Substitutions in a minibinder against a Serratia marcescens winged helix-turn-helix protein

The target was a winged helix-turn-helix domain-containing protein from Serratia marcescens.

Target sequence: MKYIIDLCVIYDANACRLQLIDNDESSIRISNPASRLLIEMLTHPNIPLKREVLIKKVWEEYGFSGSSISLNVAVSEIRKAFKLLGRETSPIKTLAKVGFCFTAMIDIYPSPQATVNETPLIPPQCRFRLSRRLPNHITRRRRNR

Starting binder: QEPSEETEKEVRELLKKNLKEIKKALEKLKKRIEKSGKNSKQAQEIIEIYQRKIERYEERLKQ

A model of the two together, with the target as the first chain:
Amino acid sequence: MKYIIDLCVIYDANACRLQLIDNDESSIRISNPASRLLIEMLTHPNIPLKREVLIKKVWEEYGFSGSSISLNVAVSEIRKAFKLLGRETSPIKTLAKVGFCFTAMIDIYPSPQATVNETPLIPPQCRFRLSRRLPNHITRRRRNR
Amino acid sequence: QEPSEETEKEVRELLKKNLKEIKKALEKLKKRIEKSGKNSKQAQEIIEIYQRKIERYEERLKQ
């Protein structure tokens, strides 16, 4: 599944890669926690997302320990990826003492033929608590935040 | 059964707003492609999808 962001950037959720729509030759890979965070934001755009909710959905529901530090690192990784693609202003806005908001126009690509007015769909794998392969940096130990 | 006048009015306003945003974003994409000189198959397909989306919105607004 691929997401179109502001008719500018494509996110390939299966490959965990961001690229410009008009540049097939260069893409930026993000980590699995950053990918889960980005998907959560892409499926709930333009609304405030509380830190506790993001930590629960991105880490705890997958069987990992999460923290504000883990969340901040993932947010920073996503922001860096957008900056490397040439976007000086990240679509992730910080809401002081609340959390974050992903402010963008978002669509799914390729669009199913029968779907005209569907909202972006959450990938089917969002329920998996274990990937068959996790990067060592995320660690398989539950104590890693 | 039939939507109320208020509901139909709300739907039309949402369509107008979405149409304006899509047109603005599509023009930005076209300008970026023109400057870069890169015109990938992916970019062409996306432009066509959104052009057809614009046409459908405009047709609905003519009712």
């Amino acid at each position: 599944m691929k997401y179109i962001i502001d008719l500018c950037v494509i996110y390939d959720a299966n490959a965990c890669r961001l690229q410009l729509i008009d540049n097939d030759e260069s893409s930026i890979r993000i980590s699995n926690p950053a990918s889960r965070l980005l998907i959560e934001m892409l499926t709930h755009p333009n609304i405030p997302l509380k830190r506790e909710v993001l930590i629960k959905k991105v880490w705890e529901e997958y069987g990992f320990s999460g923290s504000s530090i883990s969340l901040n690192v993932a947010v920073s990784e996503i922001r860096k990826a957008f900056k490397l693609l040439g976007r000086e202003t990240s679509p992730i806005k910080t809401l002081a003492k609340v959390g974050f908001c992903f402010t963008a126009m978002i669509d799914i690509y390729p669009s199913p033929q029968a779907t005209v007015n569907e909202t972006p769909l959450i990938p089917p794998q969002c329920r998996f608590r274990l990937s068959r392969r996790l990067p060592n940096h995320i660690t398989r130990r539950r104590r890693n935040r | 059964q039939e939507p109320s006048e208020e509901t139909e009015k709300e739907v039309r306003e949402l369509l107008k707003k979405n149409l304006k945003e899509i047109k603005k974003a599509l023009e930005k994409l076209k300008k970026r492609i023109e400057k870069s000189g890169k015109n990938s198959k992916q970019a062409q397909e996306i432009i066509e999808i959104y052009q057809r989306k614009i046409e459908r919105y405009e047709e609905r607004l003519k009712q």

All structures and binding effects described here were inferred by computation, not observed in experiments.

The first step was R32P, in the binder's first helix, where the arginine hydrogen-bonded to the backbone of target L7. Predicted affinity was lower, so the starting design remained the parent sequence, meaning the best design so far. The variant could not be placed reliably on the target. Proline cannot donate that hydrogen bond, and it may also have distorted the helix.

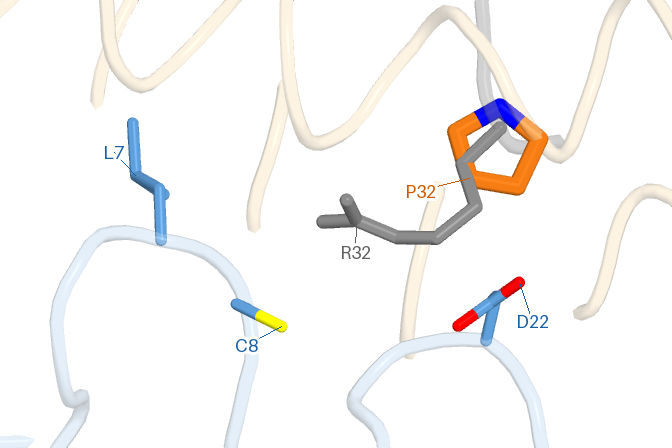
R32P overlaid on the parent pose, with the old side chain gray, the new one orange and target L7, C8 and D22 blue. In every panel, a dashed line is a polar contact in that particular model; some don't hold up in repeat predictions, and the text doesn't count them.

Next came L29F, replacing a first-helix leucine that rested against target I21. It was expected to hurt and was dropped. No dependable binding mode emerged, perhaps because the rigid ring did not fit the space that leucine had occupied.

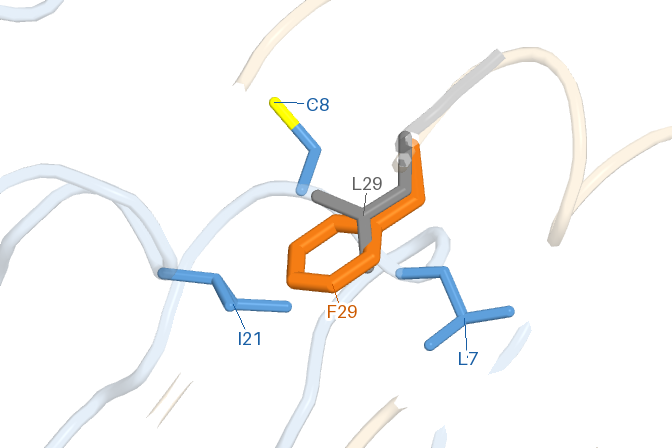
L29F on the parent pose, near target L7, C8 and I21.

I46P changed a second-helix isoleucine that lay against target I4, I10, I21 and Y109. Predicted affinity was about the same, and the parent sequence stayed. Proline kept only I4 and I21, but the binder shifted: its I22 reached target M105, its L29 reached target L7, and its Q42 hydrogen-bonded to target Q19. These gains may have offset the lost packing.

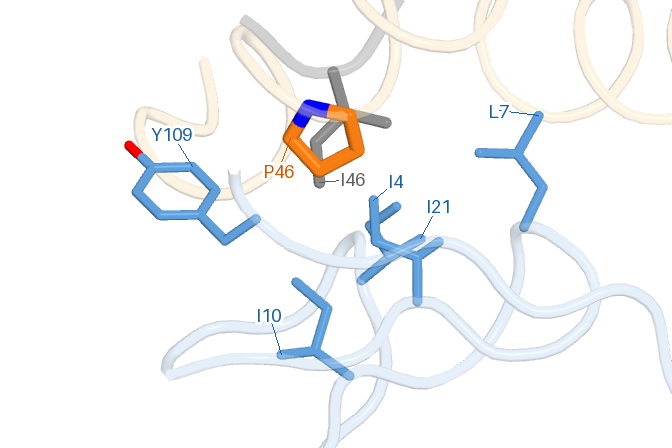
I46P among target I4, L7, I10, I21 and Y109.

The following step combined R32T, I33Q, A43S and Y50I. Binder R32 had bonded to the target's L7 backbone, while I33 and A43 only grazed target D22 and I21, respectively. Y50, in the second helix, had packed against target I4, L7 and D107 and hydrogen-bonded to D107. The set was computed to be strongly unfavorable and was discarded. It gave no reliable pose. Isoleucine lacks both the ring and the hydroxyl of tyrosine, a plausible cost, but the four effects could not be separated.

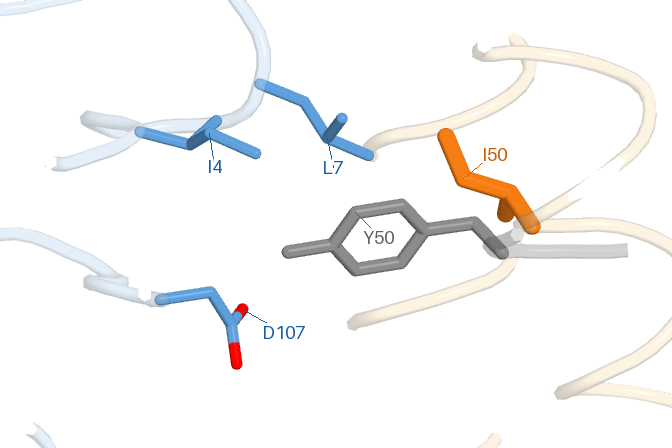
Y50I on the parent pose, with target I4, L7 and D107.

E2N altered a loop residue near the binder's N-terminus that had no lasting contact with the target. Predicted affinity was higher, and the substitution entered the parent sequence. The pose shifted, yet asparagine found no steady partner either, so the contacts did not explain the gain.

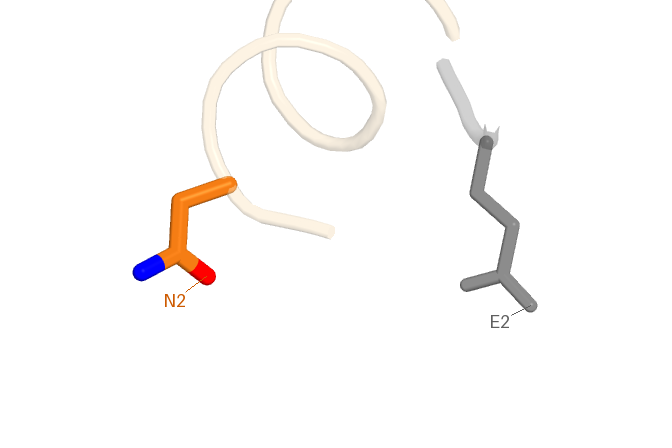
E2N, with the old binder overlaid on the new pose and no target residue nearby.

I22Y enlarged a first-helix residue that just brushed target L7 and M105. It was computed to be neutral and was not kept. The tyrosine settled against M105, and binder Y57 met target L121, but this extra contact apparently added little.

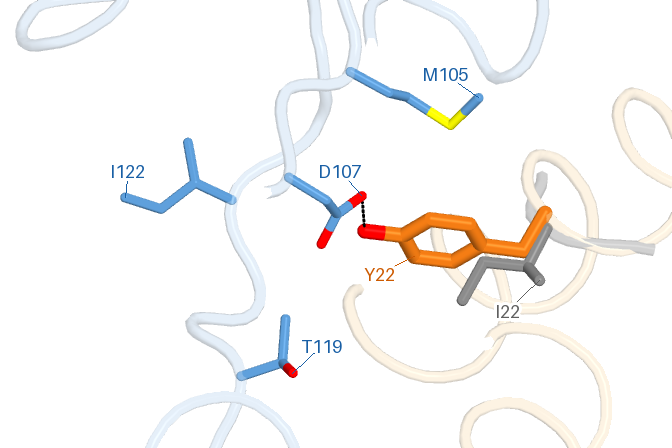
I22Y near target M105, D107, T119 and I122.

One turn earlier in that helix, N18M replaced an asparagine with no consistent target partner. Predicted affinity hardly moved, leaving the parent sequence as it was. Methionine also stayed unengaged, so its hydrophobic side chain probably had nothing to bury against.

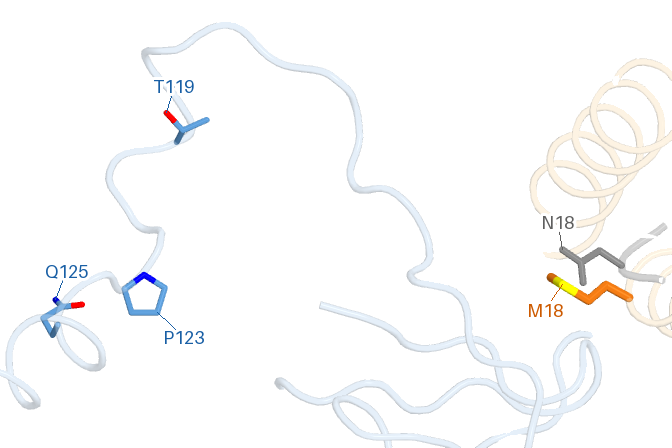
N18M with target T119, P123 and Q125.

E10Q removed a negative charge from a first-helix position that made no stable contact. It was expected to make little difference and was set aside. Glutamine made no stable contact either, suggesting that this charge mattered little to the interface.

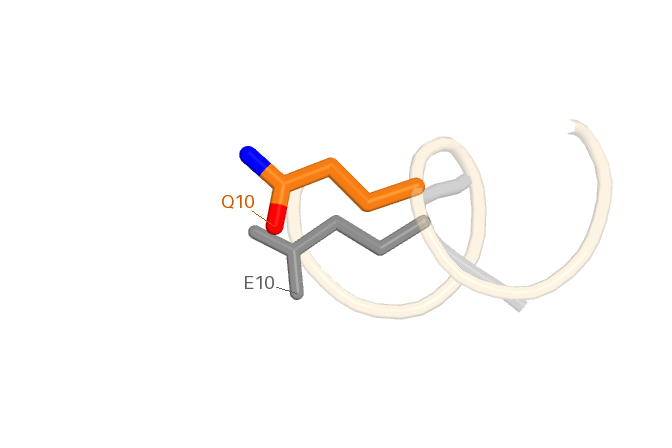
E10Q, with the old binder on the new pose and no target residue in range.

A25F put an aromatic ring in place of a first-helix alanine that touched target L7. The substitution was computed to be unfavorable, so alanine stayed. The binder no longer had a well-defined position, possibly because the broad, stiff ring could not be accommodated beside L7.

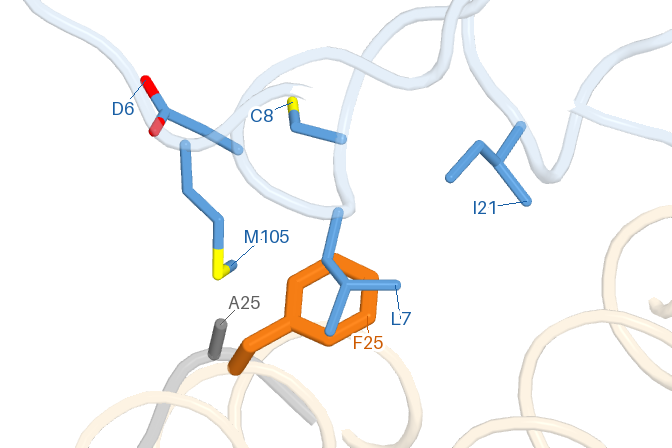
A25F on the parent pose, near target D6, L7 and M105.

In the second helix, Q42H replaced a glutamine lying against target I10 and Y109. Predicted affinity was lower, and the change was rejected. Histidine held on to I10 and reached target K2 but lost Y109. The flexible glutamine may have followed this strand surface better than a ring could.

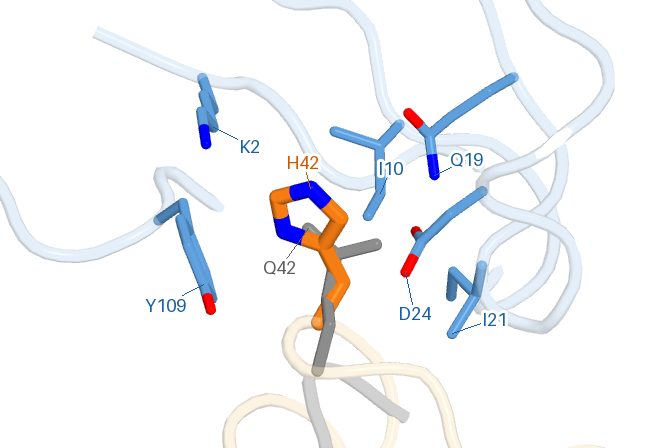
Q42H with target K2, I10, Q19 and Y109.

I49M, farther along the same helix, changed an isoleucine that leaned on target Y109. It was expected to help and joined E2N in the parent sequence. Methionine exchanged Y109 for target I4, D107 and S111. Its longer, unbranched side chain probably reached surface that isoleucine could not.

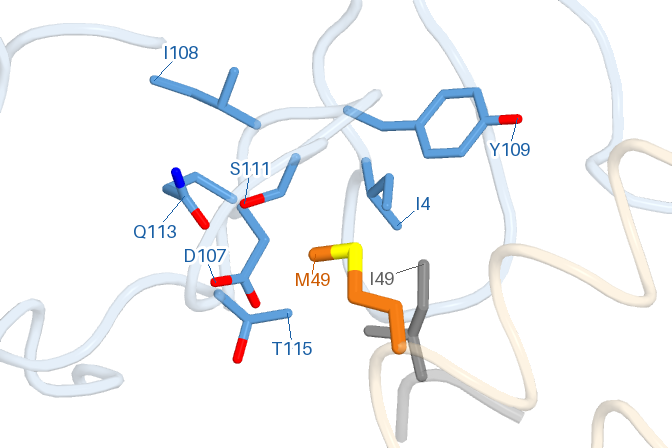
I49M near target I4, D107, Y109 and S111.

L26H, K38R, E45F and K53A were then made together. Binder L26 had packed against target L7, and E45 had both touched and hydrogen-bonded to target Y109. K38, in the loop between the helices, and K53, in the second helix, had formed salt bridges with target E25 and D107, respectively. Predicted affinity was lower, and none was kept. The binder adopted a different pose, with F45 against target D22 and P123, H26 and R38 disengaged, and A53 only skimming target D6 and L7. Losing several anchors at once likely undid the original arrangement, though no single substitution could be blamed.

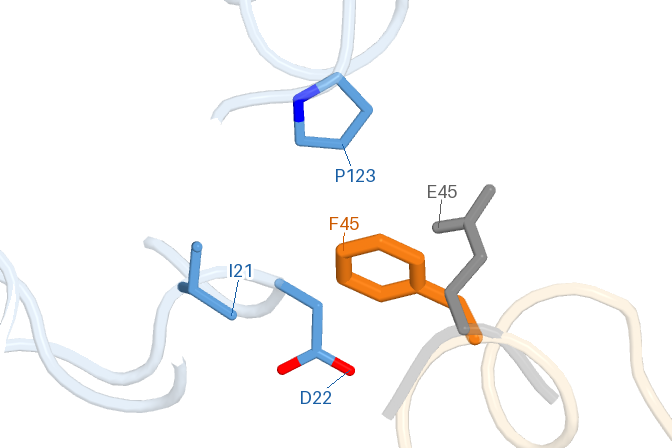
E45F, with the old binder on the new pose, near target I21, D22 and P123.

A25L returned to the binder alanine beside target L7. This substitution was computed to be favorable and was carried forward. Leucine covered target D6, L7 and M105, and binder I33 came to rest on target D22. Given the phenylalanine result, shape seemed to matter as well as size: a branched aliphatic side chain could apparently fill space that did not suit a flat ring.

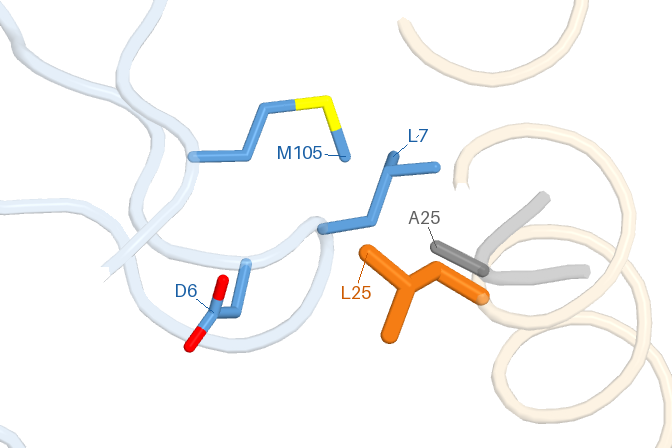
A25L with target D6, L7 and M105.

E5G removed a side chain in the binder's N-terminal loop that had no regular target contact. Predicted affinity was essentially unchanged, and glutamate was retained. Glycine was likewise out of contact, which probably explained the indifference.

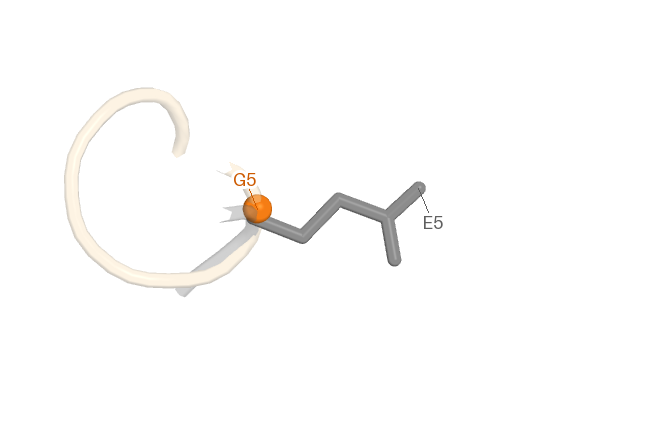
E5G, with the old binder on the new pose and no target residue close by.

N18E changed a binder asparagine that by now lay against target L121. The computed effect was neutral, so the parent sequence stood. Glutamate had no steady partner, while binder L15 picked up target P120, perhaps an even trade.

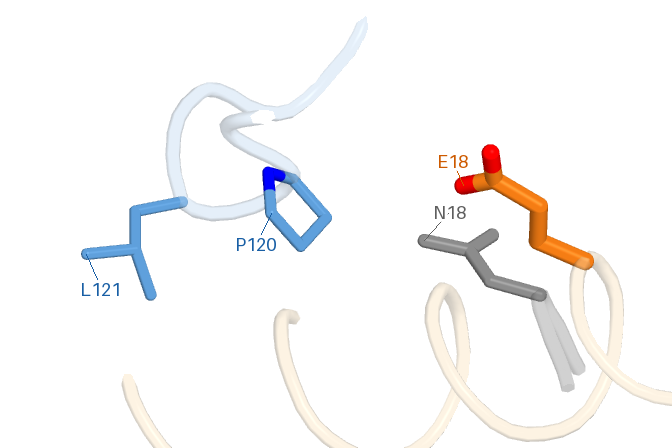
N18E beside target P120 and L121.

Another step combined E6Y, N18E, S40N and E45D. In the binder's loops, E6 had lacked a stable contact and S40 had lightly touched target I21 and D24. Binder N18 had rested on target L121, and E45 had packed and hydrogen-bonded with target Y109. Predicted affinity was higher, and all four entered the parent sequence.

In the shifted pose, Y6 lay against target C126 and bonded to its backbone, N40 bonded to the backbone of target I21, E18 met target P123, and D45 preserved both interactions with Y109. The new backbone hydrogen bonds could have secured the binder at well-separated points. Only N18E had been tried alone, with no clear effect, so the gain could not be assigned to one substitution.

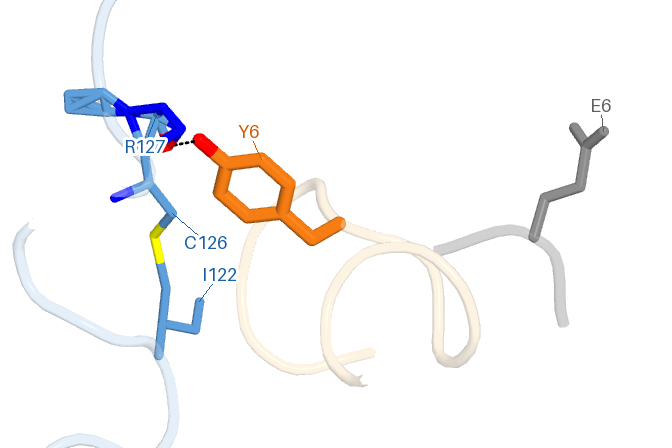
E6Y, with the old binder on the new pose, near target I122, C126 and R127.

L14I, I22A, K38I and R56E followed as a group. Binder L14 had grazed target P123 and C126, and I22 had sat against target M105. K38 had a hydrogen bond to target N23 and a salt bridge to target E25, while R56, in the second helix, lay along target T115 and T119. The group was expected to hurt badly and was discarded. The pose moved, and although A22 still reached M105, I14 and E56 had no lasting contacts and I38 only brushed target D22. Losing the lysine's polar interactions and the arginine's packing may both have contributed.

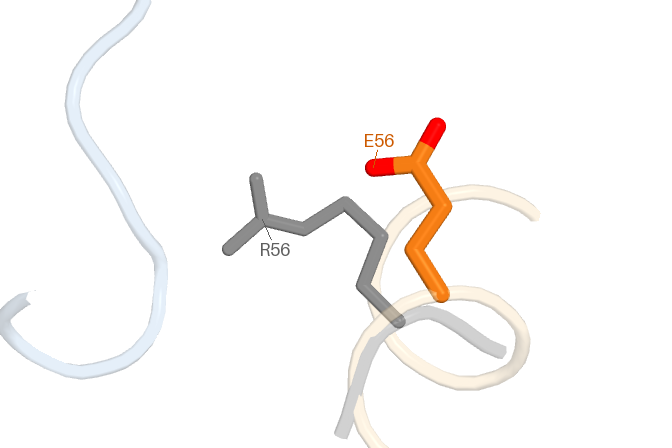
R56E, with the old binder on the new pose and no target residue near enough to show.

The next set was E18P, L29M, R32F and A43L. Binder E18 had touched target P123, L29 target I21 and D22, and A43 target I21. R32 by now lay against target D22 and formed a salt bridge with it. Predicted affinity was much lower, and the parent sequence was unchanged. In a shifted pose, F32 touched D22 without the charge pairing, M29 kept only I21, and P18 and L43 scarcely reached target M105 and I21, respectively. Binder I22 moved from target M105 to L7, and binder L25 from target D6 and M105 to I21. A proline within the helix, the missing salt bridge and crowding at position 43 were all possible causes.

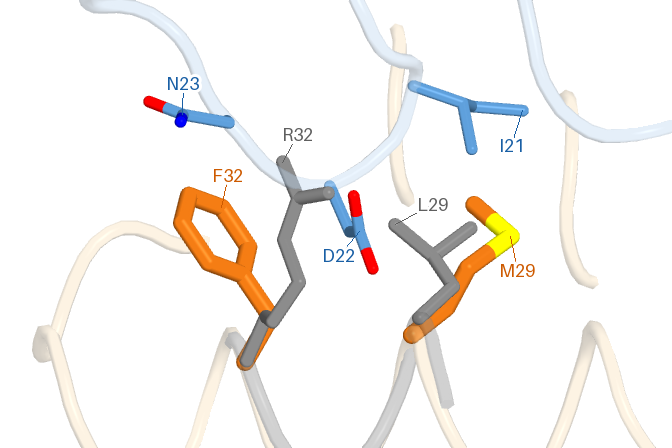
R32F and L29M, with the old binder on the new pose, near target I21, D22 and N23.

L14I was then made alone, at the first-helix leucine that skimmed target P123 and C126. It was computed to be about neutral and was not adopted. Isoleucine packed against target I122 instead. This suggested that the large loss in the earlier group containing L14I came from some combination of I22A, K38I and R56E.

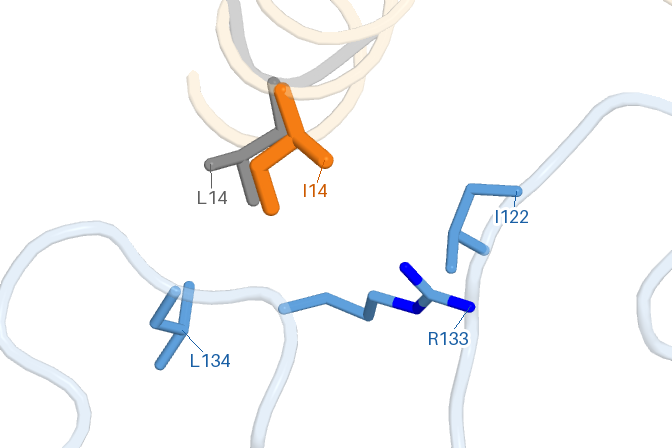
L14I, with the old binder on the new pose, near target I122, R133 and L134.

The best design overall carried E2N, E6Y, N18E, A25L, S40N, E45D and I49M. Its predicted affinity was far higher than that of the start, and its interface was modelled with confidence.

Final binder: QNPSEYTEKEVRELLKKELKEIKKLLEKLKKRIEKSGKNNKQAQDIIEMYQRKIERYEERLKQ

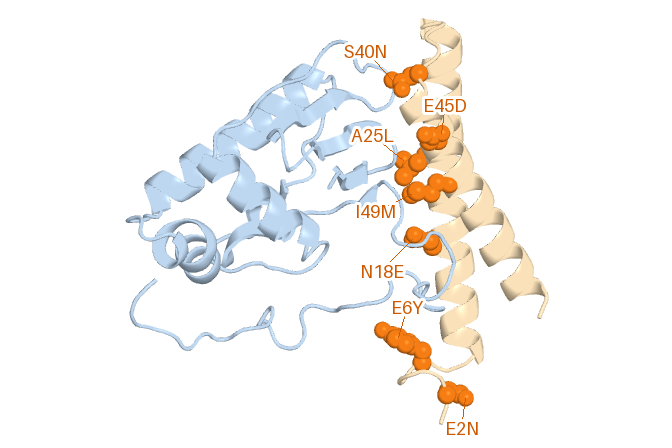
The whole final complex, with the target pale blue, the binder pale orange and side chains that differ from the start as orange spheres.

Taken together, the predictions favored a hydrophobic binder face over target I4, L7, I10, I21, M105 and Y109. Binder I22, L25, L26 and L29 supplied it from the first helix, and A43, I46 and Y50 from the second, although position 46 tolerated proline. The clearest individual gains at the interface came from aliphatic or flexible side chains with more reach: leucine at 25 and methionine at 49, which ended up against target S111.

Around that face, the favored design placed basic R32, K38 and K53 opposite the target's acidic D22, E25 and D107. Binder Q42, D45 and Y50 hydrogen-bonded to target K2, Y109 and D107, and binder N40 and Y6 bonded to the target backbone. Binder L15, E18, R56 and R60 lined the target loop from T115 to P123. Most of these roles rested on modelled contacts and grouped substitutions, so they were less certain individually. The predictions argued against phenylalanine at 25 or 29, histidine at 42, proline at 32, and combinations that stripped out the salt bridges or the tyrosine at 50.